# Reviewing a minibinder against a bacterial DUF1844 domain-containing protein

Target sequence: MAGCHKGDCGLSFGGAFMEEEQEDNPNYQFMSLVYSLSQTAMMQLGKITNPLTGKMERNIVQAKATIDMMEMLKEKTKGNLTRTEEKMILTNLSNLYLNYSDEVNKEPAQPDKPGSEKQEEKK

Starting binder, 69 residues: PPNYFADMSREQYRERIREGRRQARRARGERAEYLRFFASEVEFFLAGGKPHEAALDNAMQMLEIALRQ

The two are predicted to dock like this:
Amino acid sequence: MAGCHKGDCGLSFGGAFMEEEQEDNPNYQFMSLVYSLSQTAMMQLGKITNPLTGKMERNIVQAKATIDMMEMLKEKTKGNLTRTEEKMILTNLSNLYLNYSDEVNKEPAQPDKPGSEKQEEKK
Amino acid sequence: PPNYFADMSREQYRERIREGRRQARRARGERAEYLRFFASEVEFFLAGGKPHEAALDNAMQMLEIALRQ
Repeated sequence: MAGCHKGDCGLSFGGAFMEEEQEDNPNYQFMSLVYSLSQTAMMQLGKITNPLTGKMERNIVQAKATIDMMEMLKEKTKGNLTRTEEKMILTNLSNLYLNYSDEVNKEPAQPDKPGSEKQEEKK
Repeated sequence: PPNYFADMSREQYRERIREGRRQARRARGERAEYLRFFASEVEFFLAGGKPHEAALDNAMQMLEIALRQ
């Protein structure tokens, strides 16, 4: 039987030799939600292209709101996550905070040399 | 920010995509859908090249979570 966790062949059994602790089975919807929020924040930071528009669109205020939502999700689920789930949300938050800090601490990206445009005003 | 898969070649990514799809055919329910979804996410961002390196890394982390089950 797959998933055995007795010392025998890994058959199920609590006790002396489990290497397998009931499997750290993540809730896949939770994992997908964390991923979706992470990708949204990264798009809002201008770090990845928006797949619906094909453009990189940077909005630091929205990125912060998305990161705050993920922080709230972490707090609301505290004590109720498997190890895999907790590791995922913590890793993603850490990555988002680093990327947010990078973007907040610099001016809007400079396209490159002048001579190319004039985004004169407007925006 | 860390890039957990920075040393993977494009062919190595493709191998993981294929493995994800192979496992999805054997899995059921939400795990199968997750594997299919994230194999496609990795494939999408792999095709996007350098601008999507962080997104590729994140999608690959998600796929690997299920591949290790």

The site is a largely helical surface of the target, including Tyr28, Met31, Tyr35, Gln39 and Met88, with loops at its edges. The binder meets it mainly through helices 2 and 3. All structures and binding outcomes here come from a model, and none is a measurement. Each round makes substitutions in the running best, initially the starting binder, and is compared with it.

## Round 1

With threonine in place of Pro1, aspartate in place of Glu41 and lysine in place of Ala59, predicted binding is much weaker. No reliable pose emerges. Glu41 and Ala59 both touch target Tyr35, so a shortened hydrogen-bond partner or a bulky charged neighbor could be responsible.

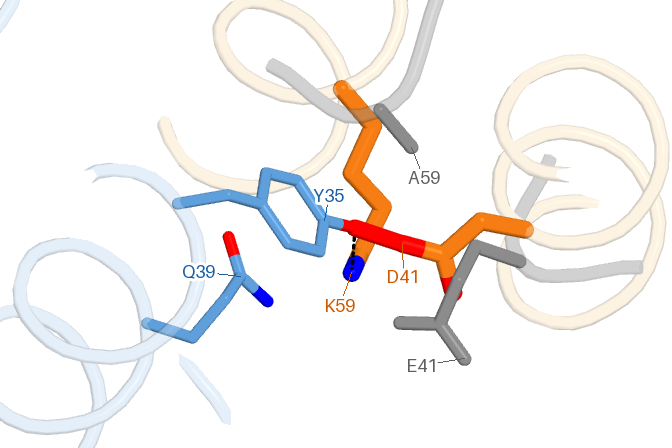
Aspartate at 41 and lysine at 59 near target Tyr35 and Gln39, with old side chains gray, new ones orange and target residues blue. These views use one predicted model apiece and draw its polar contacts as dashes; some don't hold up in repeat predictions, and the text doesn't count them.

## Round 2

Asparagine in place of Ala54 is computed to be unfavorable. This loop position gives up a faint contact with target Met42, and binder Asn58 loses its hydrogen bond to target Gln39. A new bond from binder Glu30 to target Gln29 apparently does not compensate.

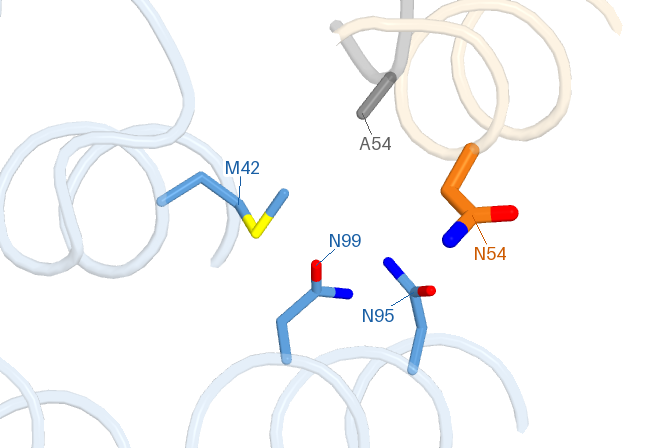
Asparagine replacing Ala54, with target Met42, Asn95 and Asn99.

## Round 3

Tyrosine in place of Phe44 leaves predicted binding about the same. The original ring rests against target Pro51, while the new one only grazes it and target Thr49. Phe44 stays.

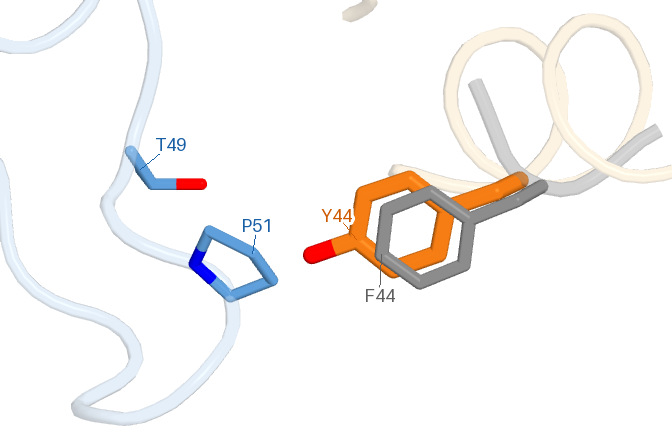
Tyrosine replacing Phe44, with target Thr49 and Pro51.

## Round 4

Predicted binding is weaker with glutamine in place of Arg31. Arginine lies against target Tyr28, an aromatic partner suited to its long, cationic side chain. Glutamine finds no steady contact, and nearby binder Tyr34 leaves target Met31.

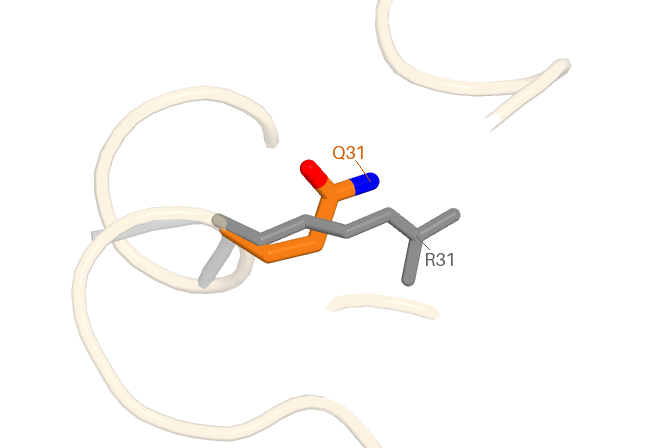
Glutamine replacing Arg31, with the old binder laid onto the new pose and no target residue close enough to draw.

## Round 5

Glutamine in place of Tyr34, with proline in place of His52, is computed to be strongly unfavorable. The model cannot place this binder confidently. Tyr34 covers target Tyr28 and Met31 while His52 only brushes the target, making the lost tyrosine the likelier cause, though proline could distort the loop.

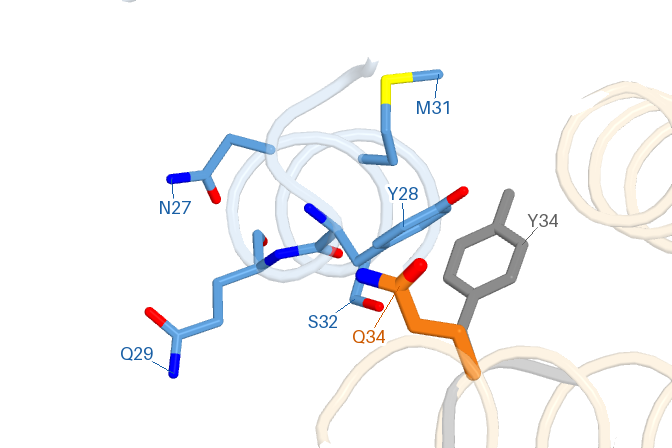
Glutamine replacing Tyr34, laid onto the earlier pose, near target Tyr28, Gln29 and Met31.

## Round 6

Tyrosine in place of His52 and glutamate in place of Ile65 give weaker predicted binding. The tyrosine gains contact with target Thr49 and Pro51. Isoleucine touches target Met31, Thr84 and Met88, but glutamate keeps only Met88, and its charge probably suits this largely nonpolar patch poorly.

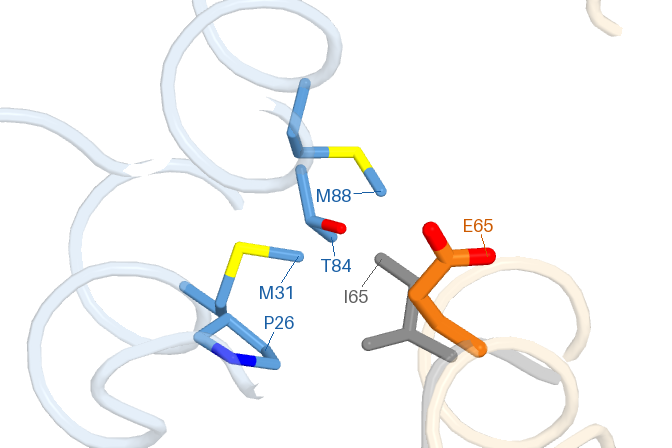
Glutamate replacing Ile65, with target Pro26, Met31, Thr84 and Met88.

## Round 7

With alanine in place of Glu30 and threonine in place of Glu41, predicted binding is far weaker. The pose becomes uncertain. Glu30 touches target Gln29 and Glu41 hydrogen-bonds to target Tyr35, and either shorter replacement may fail to reach its partner.

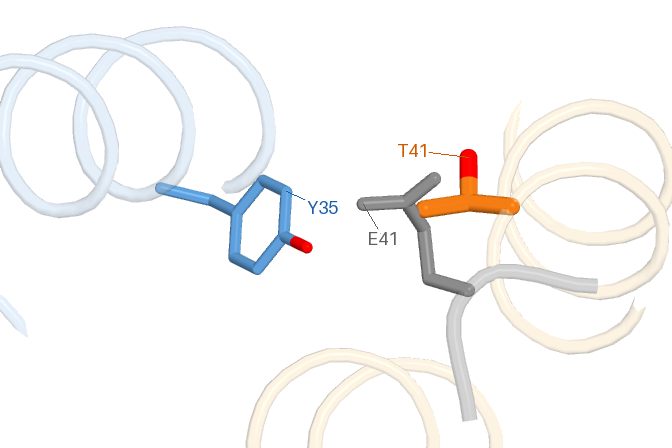
Threonine replacing Glu41, with target Tyr35.

## Round 8

The combination of glutamine in place of Glu41, leucine in place of Ala55 and alanine in place of Asn58 is computed to be very unfavorable. No dependable pose is found. Alanine cannot make Asn58's hydrogen bond to target Gln39, leucine may crowd target Ile48, and glutamine alters a partner of target Tyr35. These effects cannot be separated.

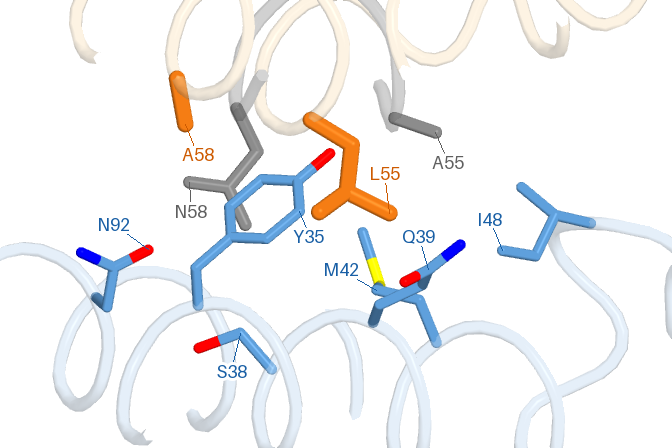
Leucine at 55 and alanine at 58, near target Tyr35, Gln39 and Ile48.

## Round 9

With tyrosine in place of Phe45, asparagine in place of Ala54 and valine in place of Ile65, predicted binding is stronger. All three carry forward into the new running best.

The added hydroxyl lets Tyr45, on helix 2, hydrogen-bond to target Gln39. Asn54 sits against target Met42, Val65 keeps target Met31 and Thr84, and binder Gln69 bonds to the backbone of target Asp24. No single substitution can take the credit, and Asn54 alone is unfavorable in round 2.

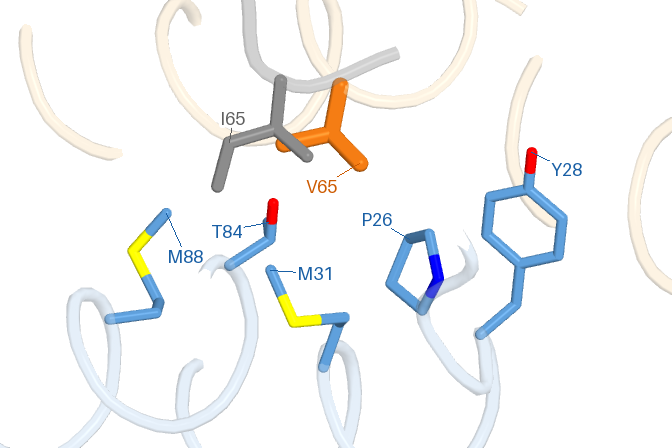
Valine replacing Ile65, with target Met31, Thr84 and Met88.

## Round 10

Glutamine in place of Glu41, glutamate in place of His52 and isoleucine in place of Ala66 make predicted binding much weaker. Gln41 keeps the hydrogen bond to target Tyr35, Glu52 gains one to target Thr49, and Ile66 presses against target Tyr28. However, binder Glu30, Tyr34 and Gln69 all lose contacts, suggesting that the local gains unsettle the wider fit.

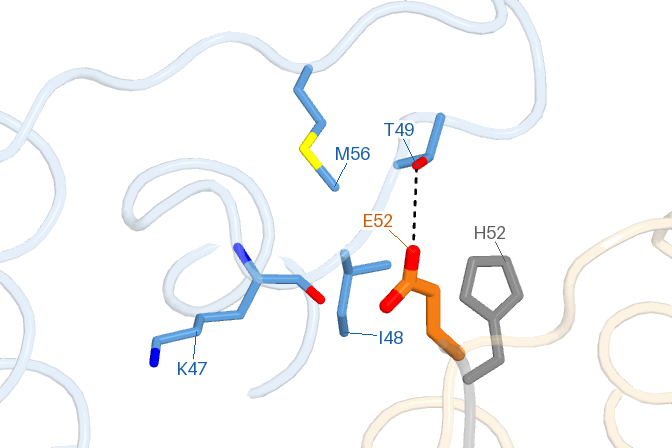
Glutamate replacing His52, with target Lys47, Ile48 and Thr49.

## Round 11

Methionine in place of Val65 is computed to be strongly unfavorable. The longer side chain keeps target Met31 but trades Thr84 for Pro26 and Tyr28, and binder Gln69 loses its bond to the target backbone. This spot on helix 3 seems to prefer a compact, branched hydrophobe.

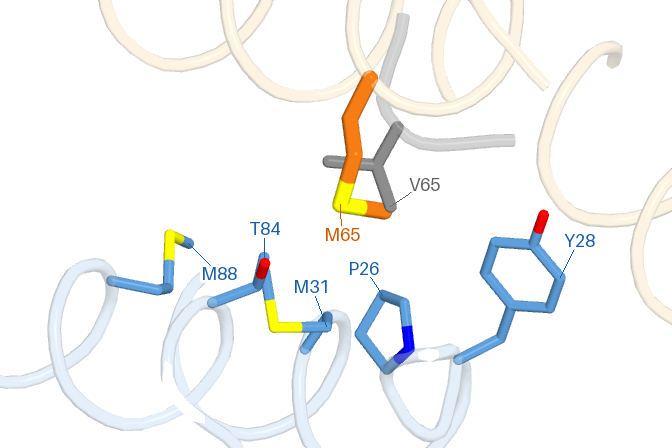
Methionine replacing Val65, with target Pro26, Tyr28, Met31 and Thr84.

## Round 12

Predicted binding is far weaker with leucine in place of Ala66. Leucine turns a glancing contact with target Tyr28 into a full one, but binder Tyr34 loses target Met31, and binder Phe37 and Glu41 lose packing against target Tyr35. Bulk on helix 3 may pry helix 2 away.

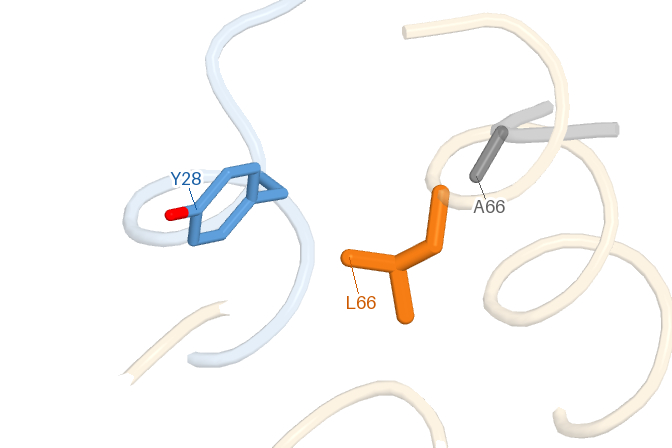
Leucine replacing Ala66, with target Tyr28.

## Round 13

Aspartate in place of Glu30, with tyrosine in place of Phe44, is computed to be favorable, and both enter the running best. Position 30 moves its contact from target Gln29 to Tyr28, while position 44 stays against target Pro51. Round 3 hints that aspartate matters more, but the background differs and the contacts offer no clear explanation.

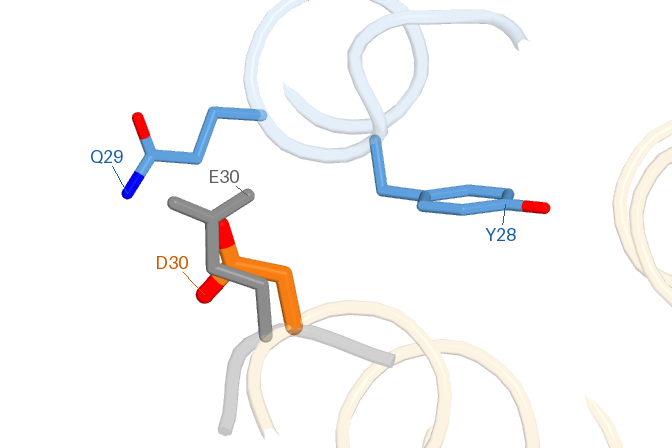
Aspartate replacing Glu30, with target Tyr28 and Gln29.

## Round 14

Isoleucine in place of Ala66, this time alone, gives much weaker predicted binding. Alanine already fits against target Tyr28 in the running best. With isoleucine the pose shifts: binder Tyr34 leaves target Met31, and binder Asn58 loses a hydrogen bond to target Asn92. As with leucine, there appears to be too little room.

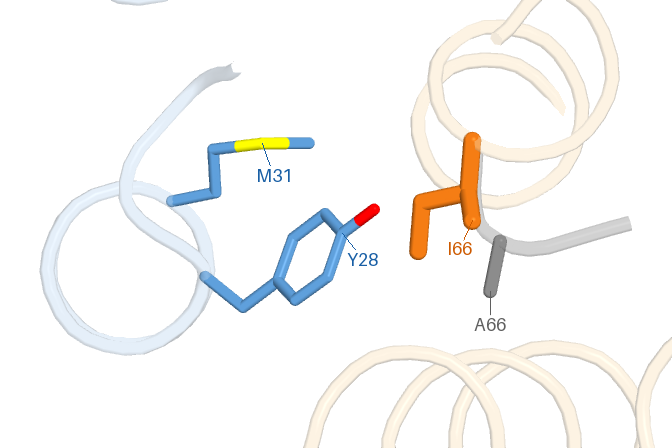
Isoleucine replacing Ala66, with target Tyr28 and Met31.

## Round 15

With leucine in place of Phe38 and phenylalanine in place of Gln69, predicted binding is far weaker. The binder has no trustworthy placement. Removing an aromatic partner of target Tyr35 is a plausible cause, as is adding a large ring where Gln69 only skims target Asn25, Pro26 and Tyr28.

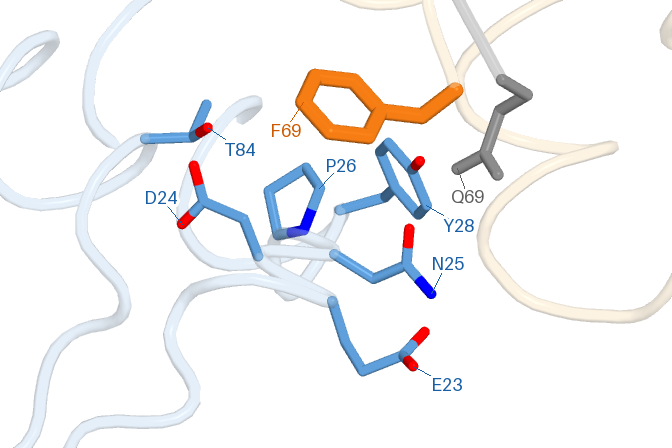
Phenylalanine replacing Gln69, near target Asn25, Pro26 and Tyr28.

## Round 16

Isoleucine in place of Glu41 and glycine in place of Ala66 are together computed to be very unfavorable. Isoleucine cannot hydrogen-bond to target Tyr35 and hardly reaches it, while glycine gives up most contact with target Tyr28. The pose shifts, and binder Asn58 loses its bond to target Asn92.

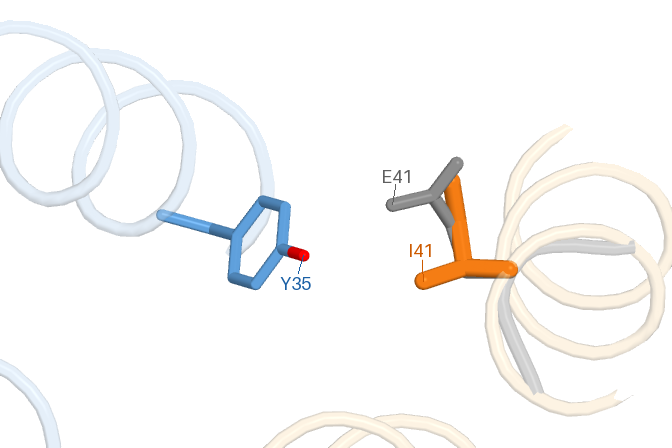
Isoleucine replacing Glu41, with target Tyr35 and the old binder laid onto the new pose.

## Round 17

Phenylalanine in place of Met62 makes predicted binding stronger and is kept. From helix 3, methionine touches target Tyr35 and Met88. The ring retains both and adds target Met31, Val34 and Asn92, probably filling this mostly hydrophobic surface more completely. Binder Asn58 no longer leans on target Tyr35, but the gain belongs to this one substitution.

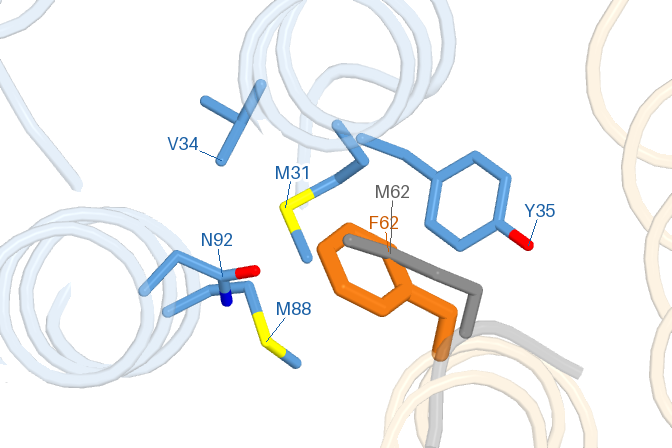
Phenylalanine replacing Met62, with target Met31, Val34, Tyr35, Met88 and Asn92.

## The overall best

The round 17 design carries Asp30, Tyr44, Tyr45, Asn54, Phe62 and Val65. Its predicted binding is far stronger than the starting binder's, and its interface is modelled with confidence.

Final sequence: PPNYFADMSREQYRERIREGRRQARRARGDRAEYLRFFASEVEYYLAGGKPHENALDNAMQFLEVALRQ

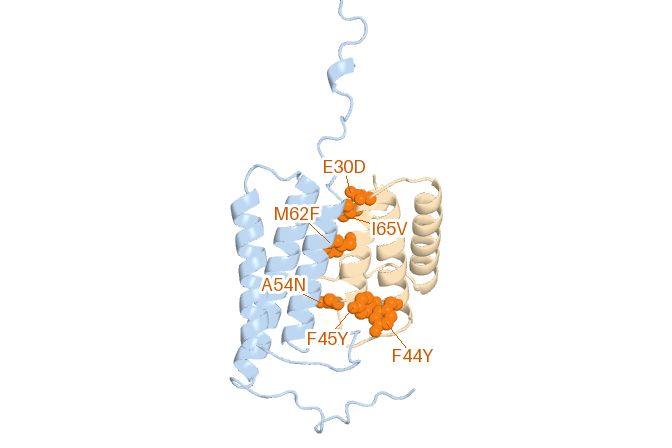
The final complex, with the target pale blue, the binder pale orange and side chains that differ from the start as orange spheres.

## What the target wants

The predictions favor aromatic cover for target Tyr28, Met31 and Tyr35. Binder Phe62 is the best-isolated gain, Phe37 and Phe38 lie against target Tyr35, and Tyr34 spans target Tyr28 and Met31. Arg31 is preferred to glutamine beside target Tyr28.

Around this core, the favored design hydrogen-bonds from binder Glu41 to target Tyr35, Tyr45 to target Gln39, and Asn58 to target Asn92. Every variant replacing Glu41 is computed to be much worse, though none changes it alone. Binder Asp30 and His52 touch the edges of the site, while Tyr44 and Asn54 have no demonstrated benefit of their own.

Near the end of helix 3, the predictions favor compact nonpolar side chains: valine at 65 and alanine at 66. They argue against methionine at 65, probably against a negative charge there, and against leucine or isoleucine at 66, where extra bulk against target Tyr28 costs contacts on helix 2.